# Fitting a minibinder to a Rap1a immunity protein domain

A histidine, whose ring can both pack against side chains and form hydrogen bonds, sits on a helix in our binding site. The target is a Rap1a immunity protein domain-containing protein from Betaproteobacteria, possibly just one domain of it.

Target sequence: MSKSSTGSRTSALVLVSALLVGQASAMSLRELQALEITEEQGENFASYYLVGVMEGALEAQLHAARNGAKAVICLKGRSLEPHMARHLFDAERQRNAGVYEADMPVSLVMTNALTQVYPC

Starting minibinder, 72 residues: MKEAFERAIKLAKENGLDDLVSELKKWEAQDEKFEKDGMDEKDLKEIVIDYLENNAKDEKILKELKKIFKEA

Backbone model:
């Protein structure tokens, strides 16, 4: 009667939380393409996502540098406009198309794009 | 931008910079795709100039390469 039903509910809540955390991980190249193809506003959503990824990568770099990590992206006073995010991403993906598999995260491509164009 | 890439590739070939020629050709292909997708030519120009300034190791033609793209 109470053999494992209470444990199952607790385990289900933990499993759901773990799944939600997993879904909060970086969007893959396949998922970005699917968004662009399947949604009416998909290209706009993808472009906003790419802006957030670019700005997030820059902030993470600043945070890591403040904590003693070696910087790998150096803007040297350059200010990147939001619309440049799509262009940097697309250029890197096309330049190195043979390197990027569909399951790789969008953020990997963006970070590599920033490192290639704005190295230290 | 097409004429700028052709001039830049010619200059890089004349200076024996085969790696740079390869990279410029990749950027040229990107330019053609971006033009079809409605990308602002100014944005690609800025990115290419930034790339050259930060990655070109041969200073003697770097200024001429940047001039070619700034004039485009």
């Amino acid at each position: 009667m109470s053999k494992s039903s209470t444990g199952s509910r607790t385990s289900a809540l933990v499993l759901v939380s773990a799944l939600l955390v997993g879904q909060a991980s970086a969007m893959s190249l396949r998922e970005l393409q699917a968004l662009e193809i399947t949604e009416e506003q998909g290209e706009n959503f993808a472009s906003y996502y790419l802006v957030g990824v670019m700005e997030g990568a820059l902030e993470a770099q600043l945070h890591a540098a403040r904590n003693g990590a070696k910087a790998v992206i150096c803007l040297k006073g350059r200010s990147l406009e939001p619309h440049m995010a799509r262009h940097l991403f697309d250029a890197e993906r096309q330049r190195n198309a043979g390197v990027y598999e569909a399951d790789m995260p969008v953020s990997l491509v963006m970070t590599n794009a920033l490192t290639q164009v704005y190295p230290c | 931008m097409k004429e700028a890439f052709e001039r830049a590739i010619k200059l890089a070939k004349e200076n024996g910079l085969d790696d740079l020629v390869s990279e410029l050709k990749k950027w040229e292909a990107q330019d053609e795709k971006f033009e079809k997708d409605g990308m602002d030519e100014k944005d690609l120009k800025e990115i290419v100039i930034d790339y050259l300034e930060n990655n070109a190791k041969d200073e003697k033609i770097l200024k001429e390469l940047k001039k070619i793209f700034k004039e485009a």

That histidine is the target's H87, and the binder meets the site with helices 2 and 3. All structures and outcomes here are computed rather than measured, with each effect judged by comparing predicted interfaces.

Each variant modifies the parent sequence, meaning the best design so far. Substitutions are always in the binder, and residues numbered above 72 always belong to the target.

## Helices 2 and 3 across the site

Problem: What does F to R at position 34, in helix 2, do?

Solution: Predicted affinity increases, and this becomes the parent sequence. F34 lay against the target's D90 and A91, whereas R34 rests on H87, which binder D43 releases. Binder K33 gains a salt bridge to D90, suggesting that this acid prefers a charged partner to an aromatic ring.

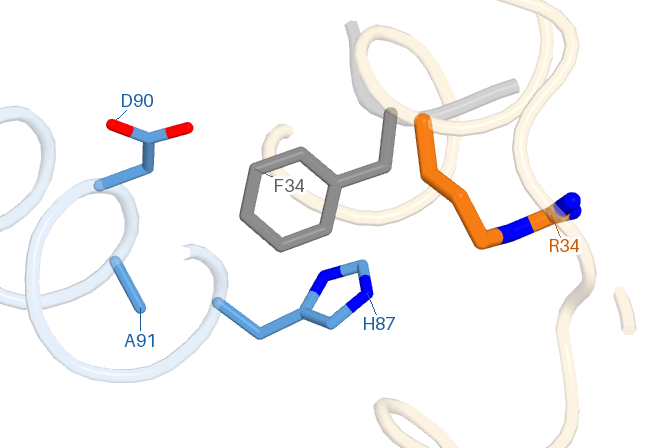
F to R at position 34, with the old side chain gray, the new one orange, and target H87, D90 and A91 blue. In every panel, a dashed line is a polar contact in that particular model; the text goes by what most predictions agree on, which may be fewer bonds.

Problem: What about K to Y at position 26 in helix 2, with E to L at 46 and D to A at 50 in helix 3?

Solution: Predicted binding is much weaker, and the binder cannot be placed reliably. K26 lay against the target's R95, while both acids formed salt bridges with R78. Losing those bridges is a plausible cause, though no substitution is isolated.

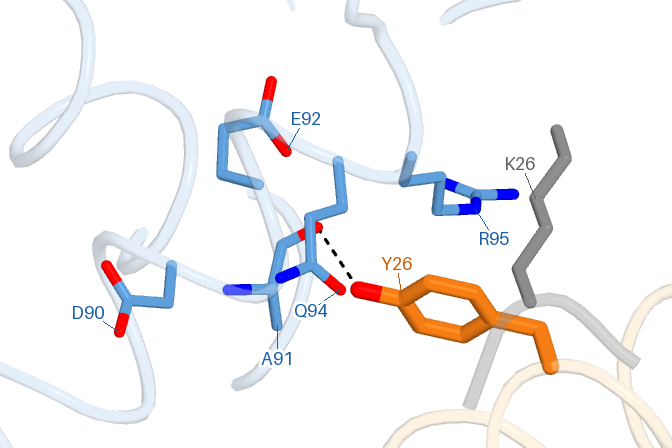
K to Y at position 26, with target D90, A91, E92, Q94 and R95.

Problem: How does K to Y at position 33, in helix 2, fare?

Solution: It comes out behind in the prediction. Tyrosine touches the target's Q94, but this apparently cannot replace lysine's salt bridge to D90.

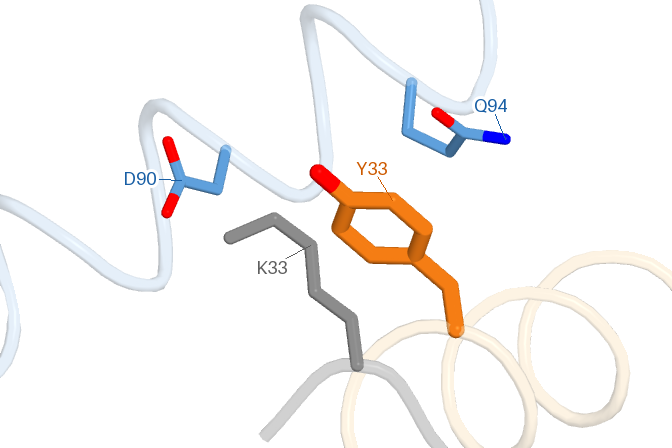
K to Y at position 33, with target D90 and Q94.

Problem: What follows from D to E at position 50?

Solution: Predicted affinity decreases, and the binding arrangement becomes uncertain. D50 paired with the target's R78 and hydrogen-bonded to Y118. Glutamate keeps the charge but adds a carbon, so reach probably matters.

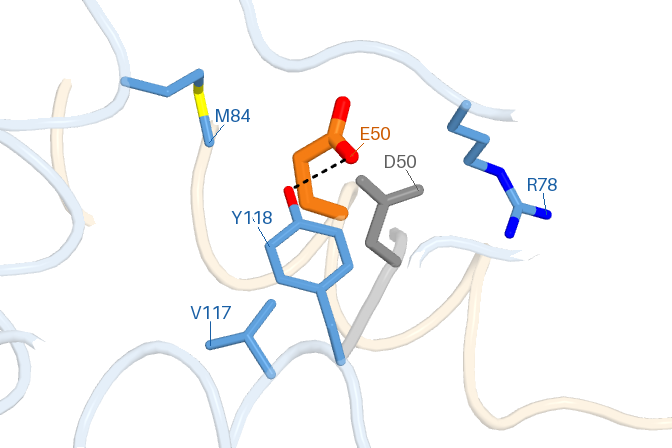
D to E at position 50, with target R78, M84, V117 and Y118.

Problem: What happens with W to M at position 27 in helix 2 and D to T at 43 in helix 3?

Solution: The pair is predicted to impair binding severely, leaving no dependable model of the complex. W27 covered the target's A91 and V117, and D43 met H83 and M84. Losing the broad ring could hurt, as could threonine's low helix propensity.

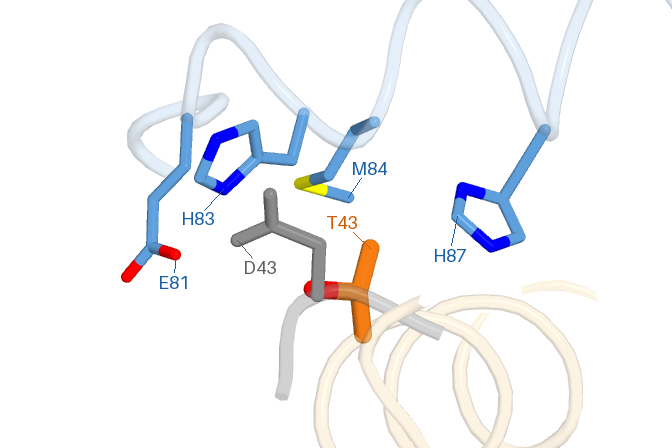
D to T at position 43, with target E81, H83, M84 and H87.

Problem: And K to G at position 33 with D to A at 43?

Solution: Predicted binding is weaker. A43 meets the target's H87 instead of H83 and M84, while G33 gives up the D90 salt bridge. Glycine may also loosen the helix.

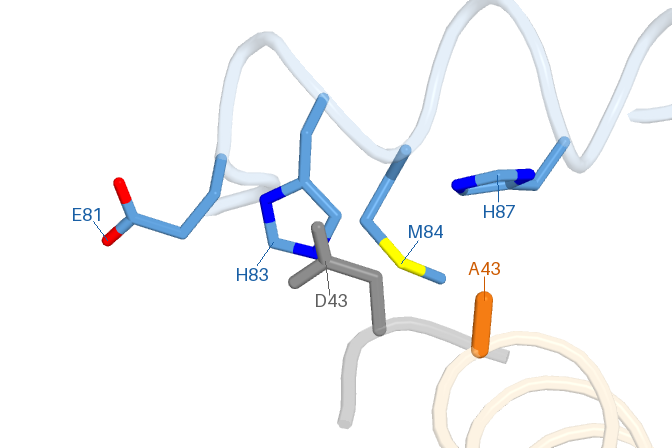
D to A at position 43, with target E81, H83, M84 and H87.

## Around the target's H87 and its helix

Problem: Along helix 3, what comes of L to N at position 44, I to M at 47 and N to Q at 55?

Solution: The variant falls behind in the prediction, with no trustworthy placement. L44 touched the target's H87, I47 lay among M84, H87, L88 and V117, and N55 hydrogen-bonded to the Q116 backbone. Disturbing any of these could be responsible.

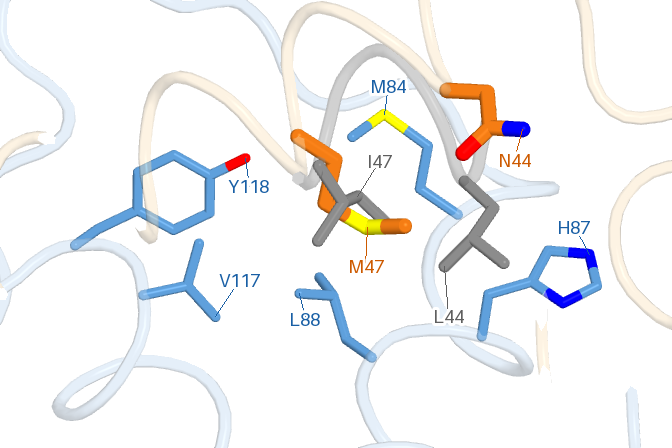
I to M at position 47 and L to N at 44, with target M84, H87, L88 and V117.

Problem: How about K to W at position 26 with E to Q at 46?

Solution: Predicted affinity drops. Tryptophan removes a positive charge beside the target's R95 and spreads over Q94 and R95. However, Q46 loses the R78 salt bridge, which binder E53 takes up, and I47 leaves the target's V117. These mixed changes reveal no single cause.

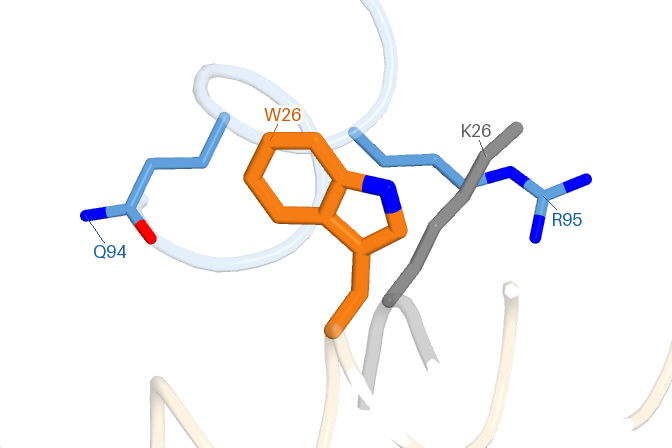
K to W at position 26, with target Q94 and R95.

Problem: What do D to A at position 43 and I to V at 47 do together?

Solution: Predicted affinity increases greatly, giving a new parent sequence. The binder shifts, with A43 against the target's H87 and V47 trading M84 for A91 while keeping H87, L88 and V117. Smaller nonpolar side chains may let the helices settle together, though the credit belongs to the pair.

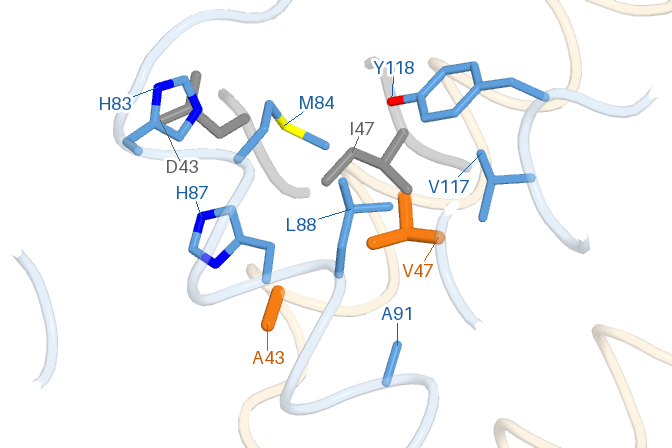
I to V at position 47 and D to A at 43, with target residues including M84, H87, L88 and A91.

Problem: What is the effect of Q to T at position 30 in helix 2, E to W at 46 and V to L at 47?

Solution: They are predicted to impair binding. T30 touches the target's A91 and Q94 but lacks glutamine's hydrogen bonds to Q94, R95 and the A91 backbone. W46 loses a hydrogen bond to H83 and joins L47 against M84, possibly crowding it.

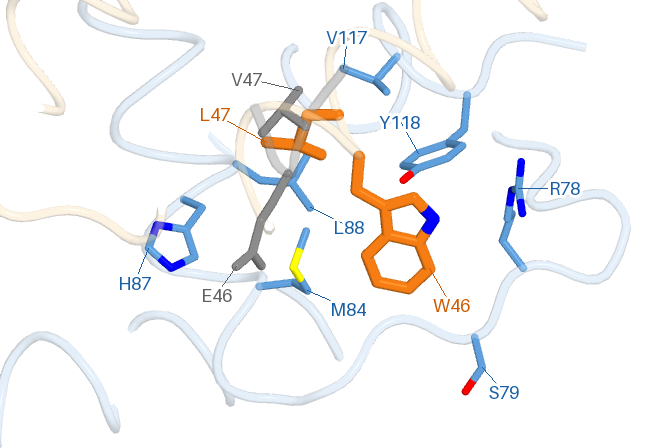
V to L at position 47 and E to W at 46, with target residues including M84, H87 and L88.

## Helix 2 opposite the target's D90, A91 and Q94

Problem: Where does K to V at position 26 lead?

Solution: Predicted binding is stronger, and the substitution is kept. K26 had no stable contact in this parent sequence, but valine sits against the target's A91 and Q94, which seem to suit a compact nonpolar group. The binder shifts, returning W27 to the target's A91 and V117 and pairing E23 with R95.

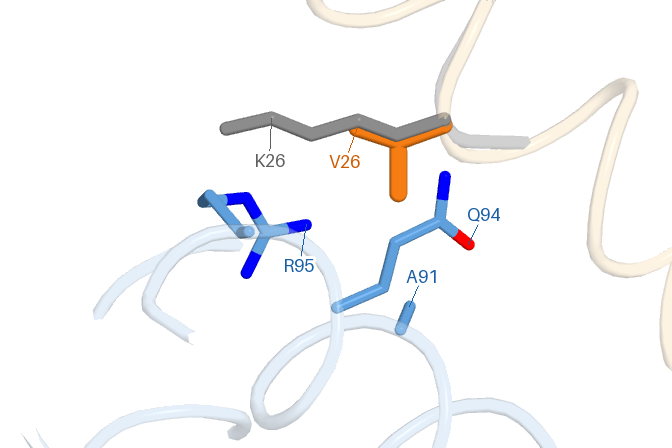
K to V at position 26, with target A91, Q94 and R95 and the old binder overlaid on the new pose.

Problem: What about A to G at position 29 with R to E at 34?

Solution: This variant comes out far behind in the prediction. A29 only grazed the target's Q94 and R34 leaned on H87, while neither replacement holds a contact. Glycine may destabilize the helix, and glutamate may be unwelcome near the target's D90.

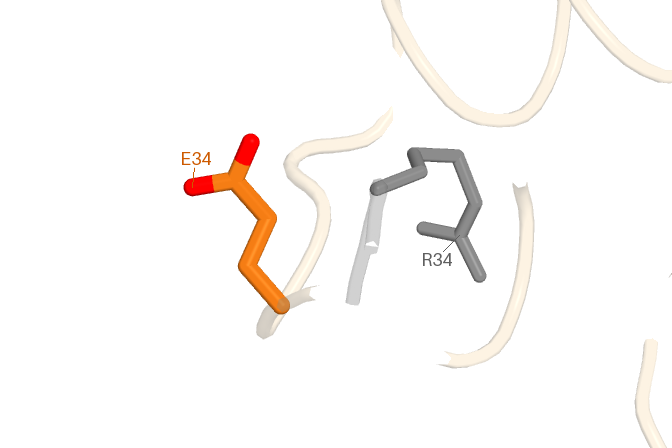
R to E at position 34, with the old binder overlaid on the new pose and no target residue near enough to draw.

Problem: How does V to A at position 26 compare?

Solution: Predicted affinity decreases sharply. Alanine still touches the target's Q94 but misses A91, and binder W27 loses V117 while K33 loses its D90 bridge. Valine's two extra methyl groups probably help seat the whole helix.

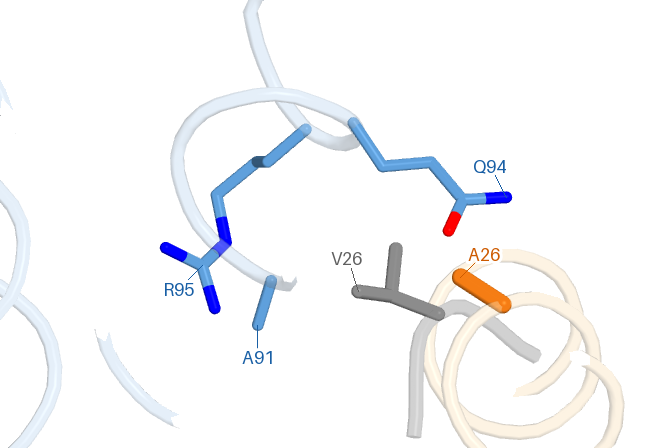
V to A at position 26, with target A91, Q94 and R95.

Problem: What results from Q to N at position 30, K to F at 33 and A to H at 43?

Solution: Predicted binding is far weaker, and the binder's placement is unresolved. Asparagine may fall short of Q30's hydrogen bond to the target's Q94, phenylalanine cannot form K33's bridge to D90, and histidine may crowd H83 and M84 where alanine fitted.

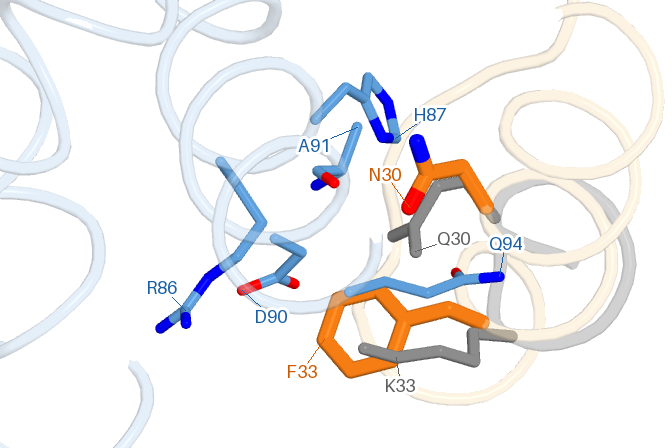
Q to N at position 30 and K to F at 33, overlaid on the earlier pose, with target R86, H87, D90, A91 and Q94.

Problem: And Q to K at position 30 alone?

Solution: It is predicted to impair binding greatly. Lysine stays against the target's D90 but loses A91 and the Q94 hydrogen bond. Binder K33 also loses its D90 bridge, perhaps because the two lysines repel each other.

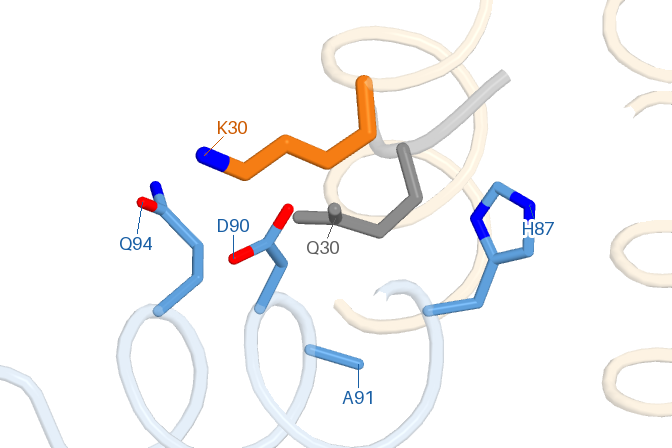
Q to K at position 30, with target H87, D90, A91 and Q94.

## The target's loops and the neighboring helix

Problem: What does E to V at position 53, in helix 3, change?

Solution: Predicted affinity is essentially unchanged, so the parent sequence stays. Valine loses the salt bridge to the target's R78, but binder E46 forms one, which may compensate.

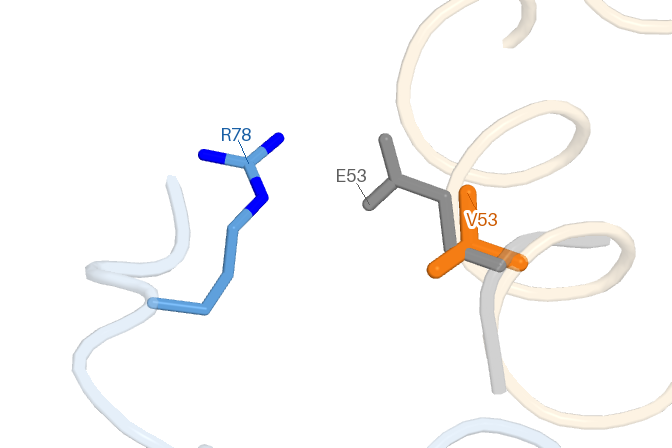
E to V at position 53, with target R78.

Problem: How do K to M at position 36 in helix 2 and N to H at 55 fare?

Solution: They come out ahead in the prediction and are carried forward. N55 only brushed the target's Q116, V117 and P119, whereas H55 hydrogen-bonds to the Q116 backbone and rests against the other two. Position 36 has no lasting contact before or after, so the ring offers a plausible explanation, though it is not tested alone.

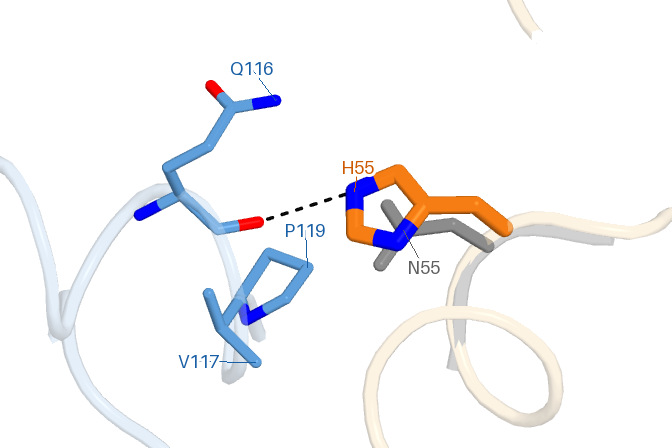
N to H at position 55, with target Q116, V117 and P119.

Problem: What happens with S to K at position 22 and Q to V at 30 in helix 2, plus A to V at loop position 56?

Solution: Together they are predicted to improve binding, and all are kept. V30 gives up the hydrogen bond to the target's Q94 but adds H87 to its contacts with D90 and A91, so nonpolar packing may repay the loss. Positions 22 and 56 make no consistent target contact either way, but could act indirectly.

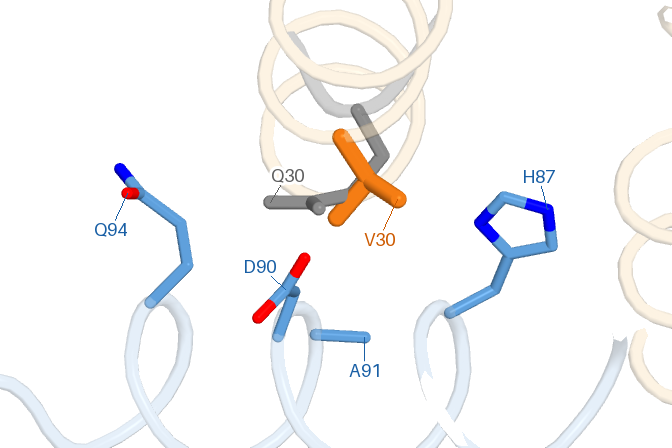
Q to V at position 30, with target H87, D90, A91 and Q94.

## The whole interface

That variant is the best overall, with predicted binding far stronger than the starting design's and a confidently modelled interface.

Final sequence: MKEAFERAIKLAKENGLDDLVKELKVWEAVDEKREMDGMDEKALKEVVIDYLENHVKDEKILKELKKIFKEA

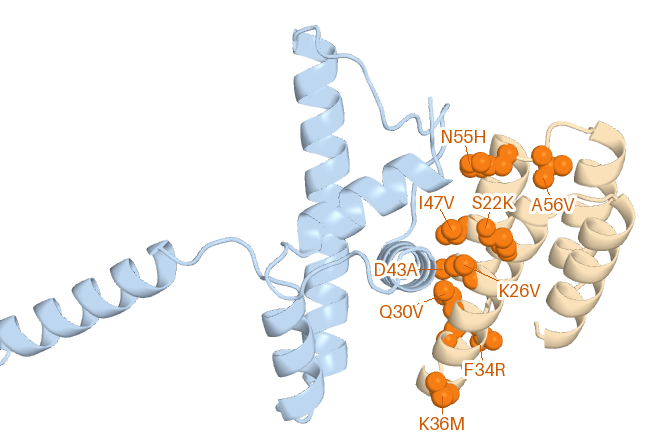
The final complex, with the target pale blue, the binder pale orange and side chains that differ from the start as orange spheres.

The predictions favor compact nonpolar side chains along the target's helix from H83 to R95: valine at binder positions 26, 30 and 47, and alanine at 43. Only V26 is tested alone, and alanine appears too small there. Around them, the favored design places R34 on the target's H87, W27 across A91 and V117, and H55 against the Q116 backbone and P119.

They also favor matched charges, with lysine at 33 for the target's D90 and aspartate at 50 for R78 and Y118. Binder E23 pairs with R95, while E53's bridge to R78 seems dispensable.

The predictions argue against tyrosine at 33, lysine at 30 and even the conservative glutamate at 50. More tentatively, since these come in combinations, they disfavor glycine in helix 2, an acid at 34, losing the ring at 27 and larger side chains at 43 and 47.